# Nanobody variants against an SMI1/KNR4 family protein

Target, an SMI1/KNR4 family protein from Micromonosporaceae: MDDLTRADLENVLPREGFAPDSYRLHGGIGANECYVLDLGPAGLEVYYSERGMKGSLRVFRTEGEACTYFLELLRRDLTTRRQQ

Starting nanobody and first reference, numbered sequentially along the chain: EVQLVESGGGLVQPGGSLRLSCAASGFTVGDYLVSWVRQAPGKGLEWIGRIKASGATNYNPSLKSLVTISRDNSKNTLYLQMNSLRAEDTATYYCARRIFYRNVPFSPDPDYNFYWGQGTTVTVSS

The predicted pose of the binder on its target:
């Protein structure tokens, strides 16, 4: 089974019905009240952006681990689902 | 201290309408994403919808035609308008706001990532 990439998530997240304003896959500039996946100095960062701050920041050394974790975060958070 | 207090529940006939309130304290409701969630007796939590600080709303697709979320920032209060109520809408209704953790990982149990109110009970019955 191939590891997930951010390019994969670009297709997977809309298909699973996640609201577009609930996530950002390519950095958090301007993000608010959404989950962010961003390349940082120590690796791939996953966090919740709120009011300009990074919440529950985790850093992953591989894109596959970051994307898998990111997808699971969105799946567990009921507020991320797209209407229709 | 963050607190959420729901009110406005009660007995309503099928086909009726009801507006629930969520009075917030300890934070400004217009600055956060705040959600409505419900739990029918013996069932799990069902997400109803949420409103972002921007005012953008998103709803559970199965409920979208029946509910509207709004807020009154001057009263620091969130509302849930429910129409065309059915027996299956009998539930305890909660409002919820995400806990922001600076240096702590997300809880694996998603319910522990939110502040919850105590709920208000809606019974839809003849």
């Amino acid at each position: 089974m191939d590891d997930l990439t951010r390019a994969d998530l670009e297709n997977v997240l809309p298909r699973e019905g996640f609201a577009p304003d609930s996530y950002r896959l390519h950095g958090g500039i301007g993000a608010n009240e959404c989950y962010v996946l961003d390349l940082g100095p120590a690796g791939l960062e996953v966090y919740y952006s709120e009011r300009g701050m990074k919440g529950s920041l985790r850093v992953f050394r591989t894109e596959g681990e970051a994307c898998t974790y990111f997808l699971e975060l969105l799946r567990r958070d009921l507020t991320t689902r797209r209407q229709q | 201290e963050v607190q959420l207090v729901e009110s406005g529940g009660g007995l309503v006939q099928p086909g009726g309408s009801l507006r629930l309130s969520c009075a917030a304290s300890g934070f400004t409701v217009g600055d956060y994403l705040v959600s409505w969630v419900r739990q029918a007796p013996g069932k799990g939590l069902e997400w109803i919808g949420r409103i972002k600080a921007s005012g953008a709303t998103n709803y559970n697709p199965s409920l979208k035609s029946l509910v509207t979320i709004s807020r009154d920032n001057s009263k620091n209060t969130l509302y849930l308008q429910m129409n065309s109520l059915r027996a299956e809408d009998t539930a305890t209704y909660y409002c919820a706001r995400r806990i922001f953790y600076r240096n702590v990982p997300f809880s694996p149990d998603p319910d522990y990532n939110f502040y919850w109110g105590q709920g208000t009970t809606v019974t839809v019955s003849s």

All structures and outcomes here were predicted, not measured, and real binding may differ.

## 1. N58S+Y59M

Relative to the reference, N58S+Y59M did not appreciably alter the predicted association with the target. In CDR2, Asn58 had hydrogen-bonded to the backbone of target Arg81 and Gln83, whereas the shorter serine only grazed that region. Position 59 stayed peripheral. The Asn58 bonds seemed dispensable, and the reference was kept.

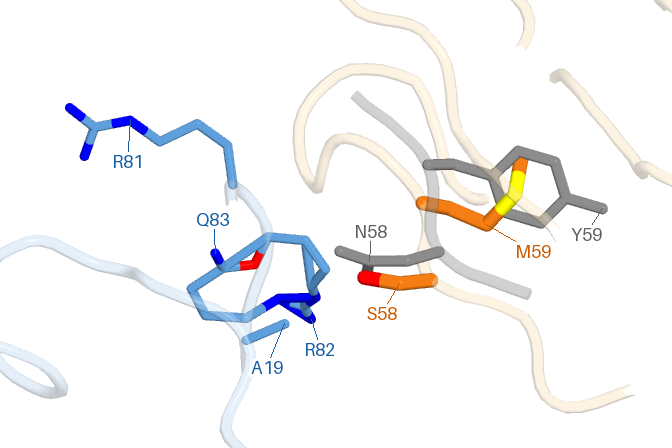
N58S+Y59M near target Ala19, Arg81, Arg82 and Gln83, with old side chains gray, new ones orange and target residues blue. Each close-up shows one of several predicted models, with close polar atoms joined by dashes; a bond that most other predictions lack is treated as absent in the text.

## 2. V104A+P110D

The expected effect of V104A+P110D on affinity was beneficial. In CDR3, Pro110 had rested against target Arg76, and aspartate kept that contact while adding a salt bridge, despite the nearby negative charge of target Asp77. Ala104 preserved valine's backbone hydrogen bond to target Ser56, and binder Phe106 gained one to the same residue. The charge pairing was a plausible cause, though neither change was tested alone. This candidate became the reference.

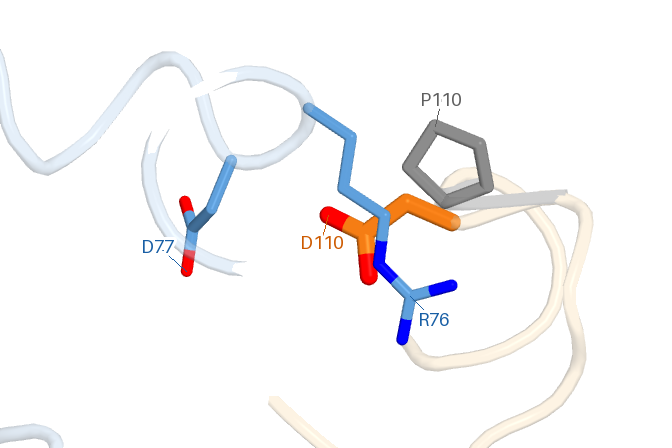
P110D beside target Arg76 and Asp77.

## 3. Y59Q+F114H

Y59Q+F114H was evaluated for its effect on binding, and the prediction was unfavorable. Position 59 remained marginal, while His114 lost phenylalanine's faint contact with target Asp77. Some packing appeared elsewhere, but binder Phe106 lost its bond to target Ser56 and binder Asp110 its packing against target Arg76, so the cost may have been indirect. Neither change was kept.

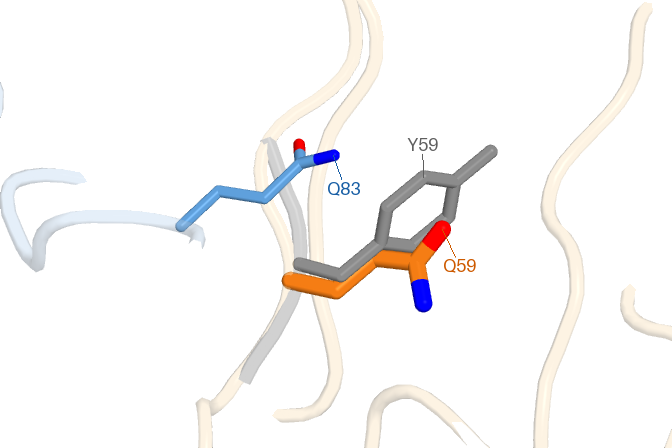
Y59Q near target Gln83.

## 4. T57V+F100L

Compared with the reference, T57V+F100L weakened the modelled association. Phe100 in CDR3 had lain across target Glu50, Met53, Lys54 and Gly55. Leucine no longer reached Lys54, and the bond from binder Phe106 to target Ser56 disappeared. A flat ring may cover this strand surface better than a branched chain, although Val57 also gave up a slight contact with target Gln83. The reference stood.

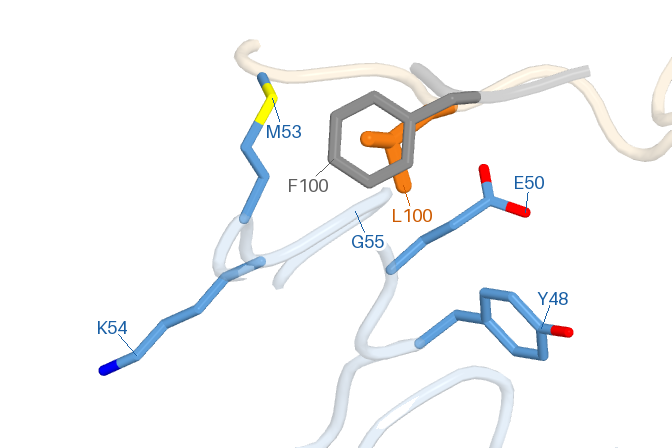
F100L among target Tyr48, Glu50, Met53, Lys54 and Gly55.

## 5. L33M+R102P

For L33M+R102P, the computed effect on affinity was detrimental. Met33 extended leucine's packing from target Glu33 to Thr79, and Pro102 settled against target Met53, which arginine had only brushed. However, binder Tyr101 and Ala104 lost their backbone bonds to target Ser56, while binder Asn103 paired with target Lys54. Proline's restricted backbone may have rearranged the loop. Both changes were dropped.

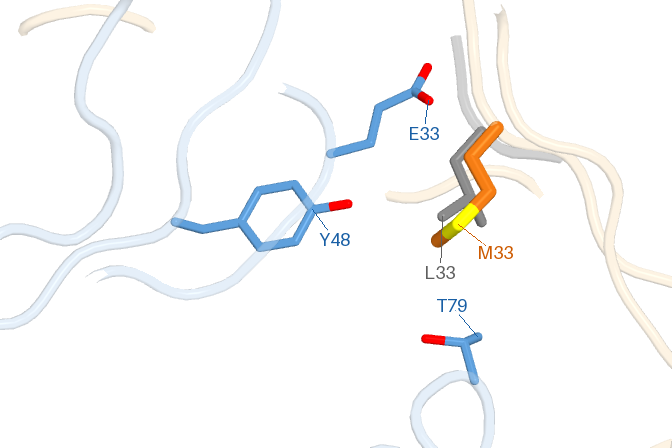
L33M near target Glu33, Tyr48 and Thr79.

## 6. D31S+L33Y

When D31S+L33Y was assessed for binding, the prediction was strongly unfavorable. In CDR1, Ser31 retained little of aspartate's packing against target Arg51. Tyr33 kept leucine's contacts with target Glu33 and added hydrogen bonds to target Thr79, while binder Lys52 moved a bond from the backbone of target Asn32 to that of Glu33. Removing an acid beside an arginine or fitting in a bulky ring might have been costly, but the contacts did not explain so large a loss. The reference was retained.

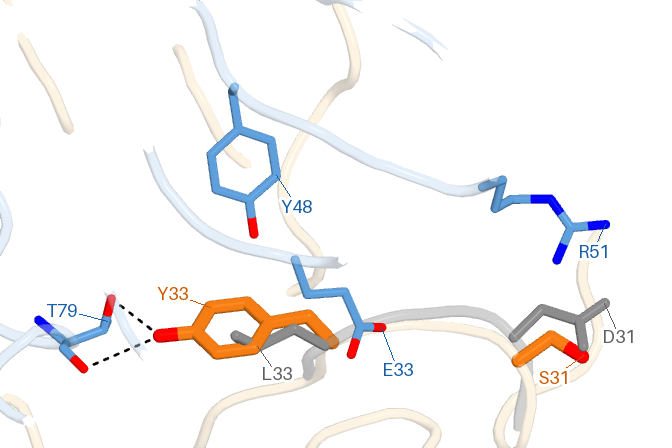
D31S+L33Y with target Glu33, Tyr48, Arg51 and Thr79.

## 7. R98Y+D110N

Relative to the reference, R98Y+D110N greatly weakened the predicted association. Arg98 in CDR3 had hydrogen-bonded to target Tyr35, leaned on Tyr48 and formed a salt bridge with Asp77, while binder Asp110 had paired with target Arg76. Both replacements removed a charge. No reliable binding arrangement emerged, so new contacts could not be assigned, and the candidate was set aside.

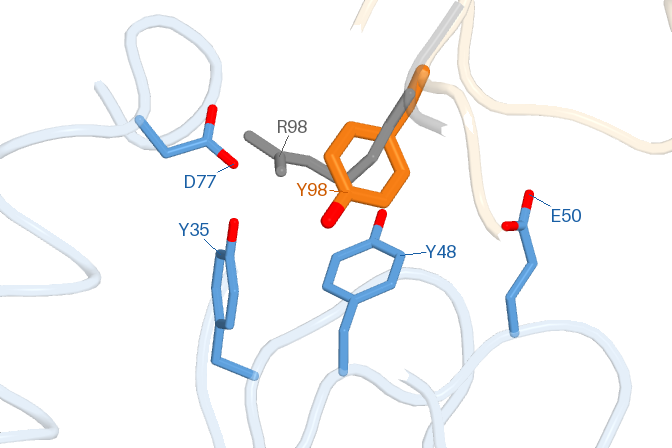
R98Y with target Tyr35, Tyr48, Glu50 and Asp77.

## 8. R102Y+A104Y

The expected effect of R102Y+A104Y on affinity was highly detrimental. Tyr102 packed against target Met53 more fully than arginine had, but Tyr104 made no lasting contact. Binder positions 104 and 106 both lost their backbone bonds to target Ser56, suggesting that the added bulk displaced this part of CDR3. Neither change went forward.

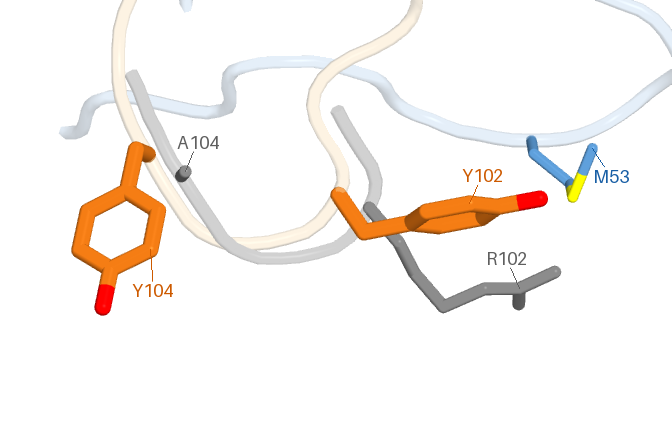
R102Y+A104Y with target Met53.

## 9. R98A

R98A was evaluated for binding, and the computed call was strongly unfavorable. Alanine has neither the reach nor the charge to replace arginine's contacts with target Tyr35, Tyr48 and Asp77, and the nanobody could not be placed with confidence. This lone change pointed to Arg98 as an anchor, and the reference stayed.

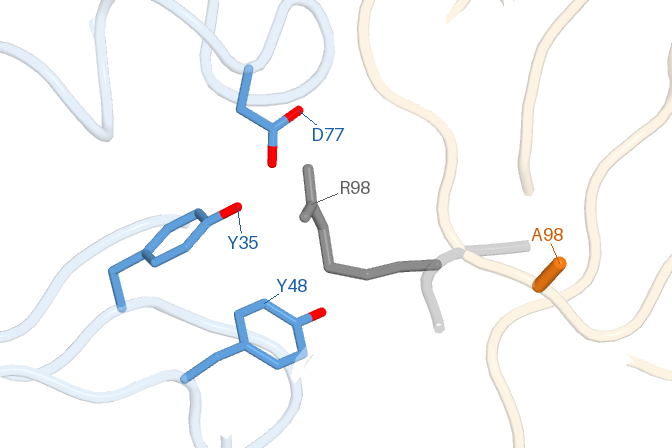
R98A with target Tyr35, Tyr48 and Asp77.

## 10. A53S

Against the reference, A53S strengthened the modelled association. Ala53 in CDR2 had bonded to target Glu33 through its backbone only. Serine kept that bond and added hydroxyl bonds to target Asn32 and Glu33, apparently outweighing the loss of a backbone bond from binder Leu33 to target Glu33. This candidate became the reference.

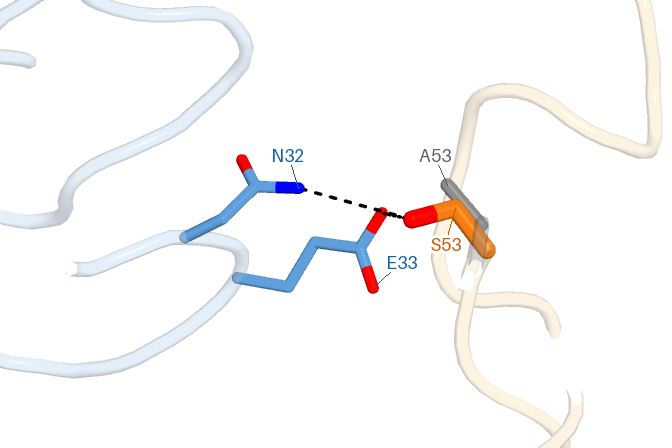
A53S beside target Asn32 and Glu33.

## 11. K52S

The predicted effect of K52S on affinity was detrimental. Lys52 had reached the backbone of target Asp21 and Asn32 and packed along Asp21 and Glu33. Serine scarcely met Glu33, and binder Ser53 lost its bond to target Asn32. New bonds elsewhere did not compensate, suggesting that this acidic patch suited a long, positive side chain. Lysine was kept.

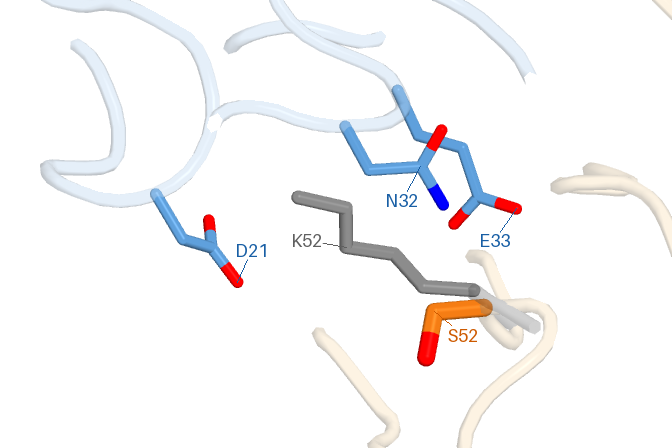
K52S near target Asp21, Asn32 and Glu33.

## 12. F106D

F106D was assessed for binding, with an unfavorable prediction. Phe106 had packed against target Ser56 and Leu73, but aspartate held no stable contact, and binder positions 104 and 106 lost their bonds to Ser56. CDR3 picked up contacts with target Arg58 instead. A small charged group was probably a poor match for this partly hydrophobic surface, and the change was discarded.

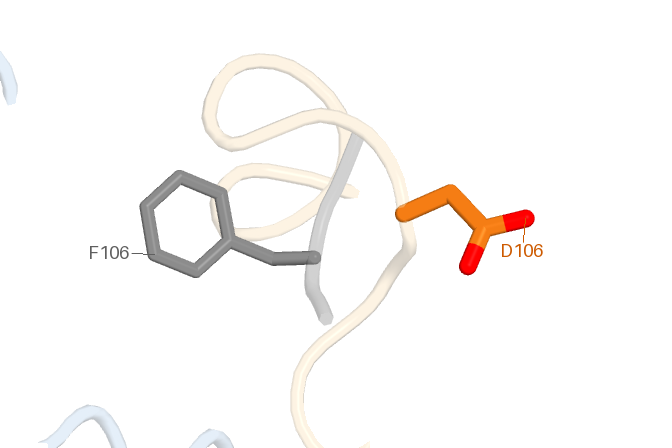
F106D, with the old binder laid onto the new pose and no target residue near enough to draw.

## 13. T57I+D111R

Relative to the reference, T57I+D111R strengthened the predicted association. Neither position touched the target steadily before or after, and binder Arg102 lost its packing against target Met53, so the contacts did not explain the gain. Effects on loop shape or overall charge were possible. Both changes entered the reference.

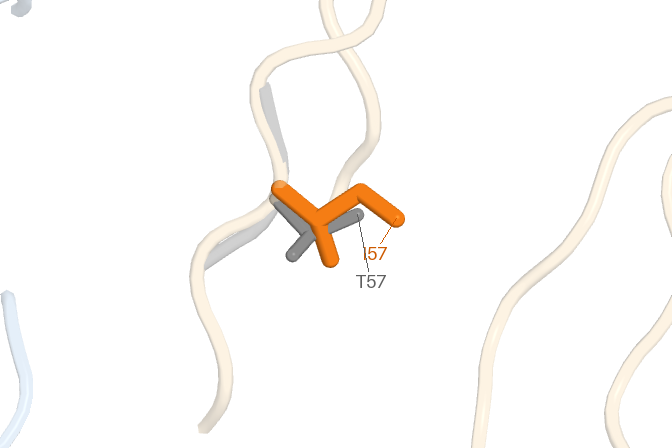
T57I, with no target residue near enough to draw.

## 14. R98G

For R98G, the expected effect on affinity was severely detrimental. Glycine made none of arginine's contacts with target Tyr35, Tyr48 and Asp77. The nanobody shifted, gaining contacts with target Thr79 and Arg81 while its Tyr32 and Phe100 came away from target Glu50. As with the earlier replacements, losing Arg98 seemed to unsettle the wider interface. The reference stood.

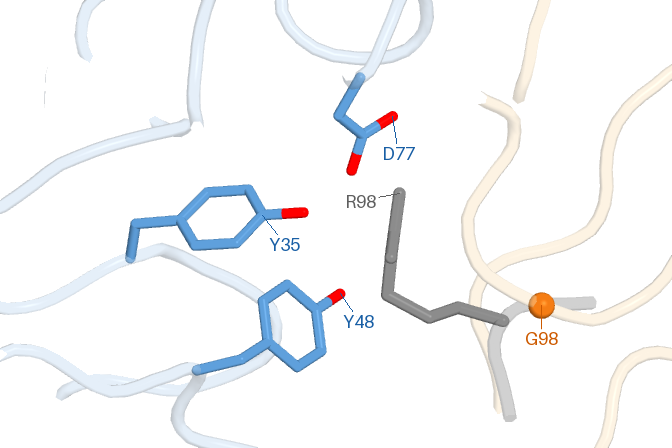
R98G with target Tyr35, Tyr48 and Asp77.

## 15. S53Y+Y101S

S53Y+Y101S was evaluated for binding, and the modelled result was unfavorable. Tyr53 kept the backbone bond to target Glu33 but lacked serine's side-chain bond, perhaps because its hydroxyl sat too far out. Ser101 preserved the backbone pairing with target Ser56, although binder Phe106 lost its bond there. Either change could have been responsible, and neither was kept.

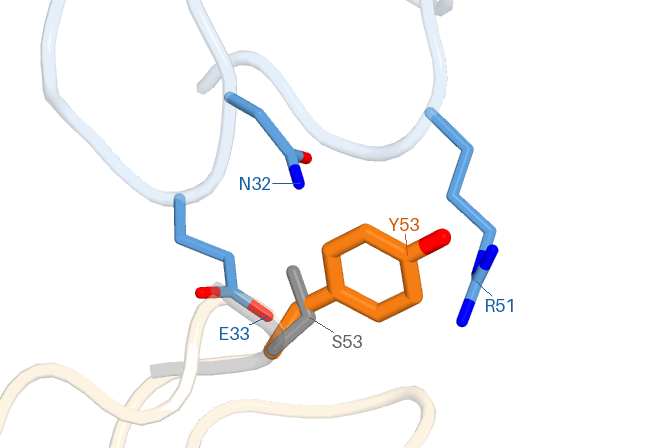
S53Y near target Asn32, Glu33 and Arg51.

## 16. F100Y+R102Q

Compared with the reference, F100Y+R102Q sharply weakened the computed association. Tyr100 gained a hydrogen bond to target Glu50 and packing against Tyr48, but left Met53 and Lys54. Gln102 lost arginine's light contact with that same pair, and binder Phe106 lost its bond to target Ser56. Accommodating the hydroxyl may have pulled the ring out of place, though the changes were not separated. The candidate was dropped.

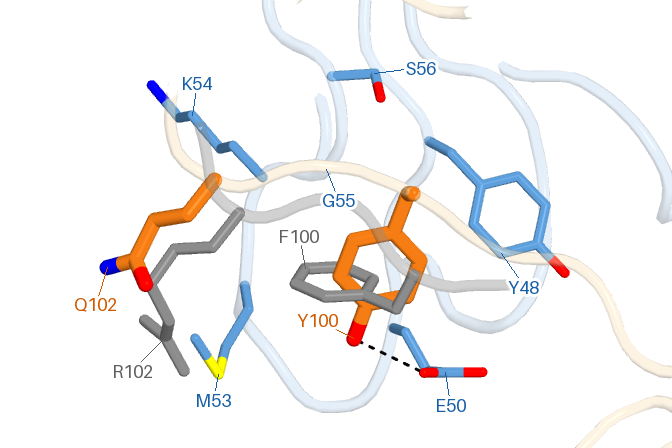
F100Y+R102Q with target Tyr48, Glu50, Met53, Lys54, Gly55 and Ser56.

## 17. P108S

P108S was expected to have essentially no effect on affinity. Proline and serine alike only skimmed target Arg76, consistent with a tolerant position at the rim. Binder Pro61 lost contact with target Gln84 at no evident cost, and the reference was unchanged.

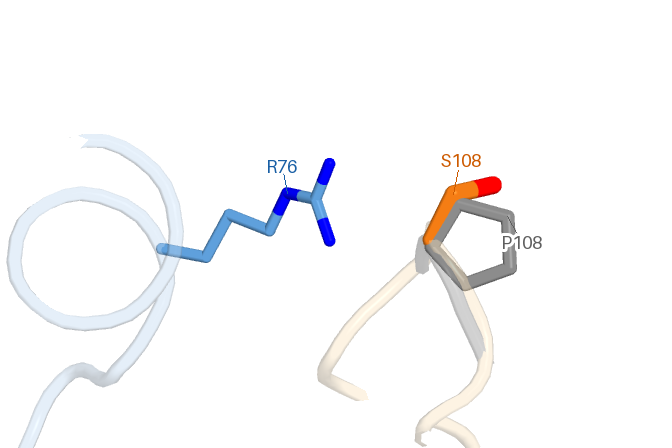
P108S near target Arg76.

## What the predictions favored

Candidate 13 was the best overall, carrying A53S+T57I+V104A+P110D+D111R. It had a confidently modelled interface and was predicted to bind far better than the start.

Final sequence: EVQLVESGGGLVQPGGSLRLSCAASGFTVGDYLVSWVRQAPGKGLEWIGRIKSSGAINYNPSLKSLVTISRDNSKNTLYLQMNSLRAEDTATYYCARRIFYRNAPFSPDDRYNFYWGQGTTVTVSS

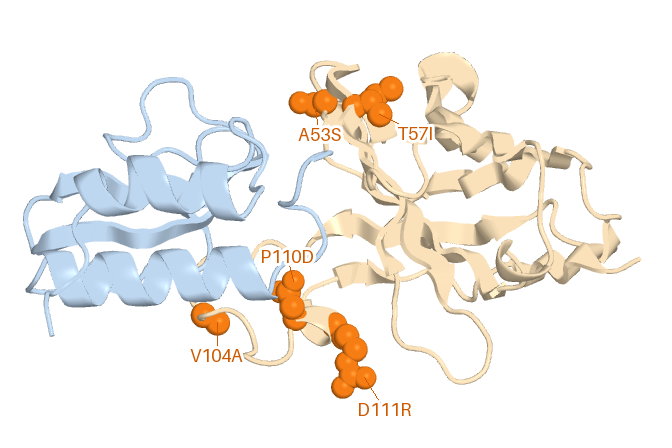
The final complex, with the target pale blue, the binder pale orange and side chains that differ from the start as orange spheres.

The predictions favored a CDR3 anchored by Arg98, whose long, positive side chain engaged target Tyr35, Tyr48 and Asp77. Around it they favored phenylalanine at binder positions 100 and 106, and a loop shape that let the backbones of 101, 104 and 106 bond to target Ser56. A small residue at 104 and an acid at 110, beside target Arg76, did well together, although the salt bridge was absent from the final model.

In CDR2, a long, positive Lys52 and a small, polar Ser53 suited the patch around target Asp21 and Glu33. Binder Arg50 also paired with Asp21, and framework Trp47 covered target Leu78 and Thr79, but neither was varied. Ile57 and Arg111 were favored as a pair without steady target contact, while binder positions 58 and 108 appeared tolerant.

The predictions argued against replacing binder Arg98, shortening Lys52 or putting an acid at 106. Less directly, paired changes cautioned against leucine or tyrosine at 100, proline or rings in the 102 to 104 stretch, and altering Asp31 and Leu33. Added hydrogen bonds were not enough in candidates that also loosened the fit of CDR3 around target Ser56.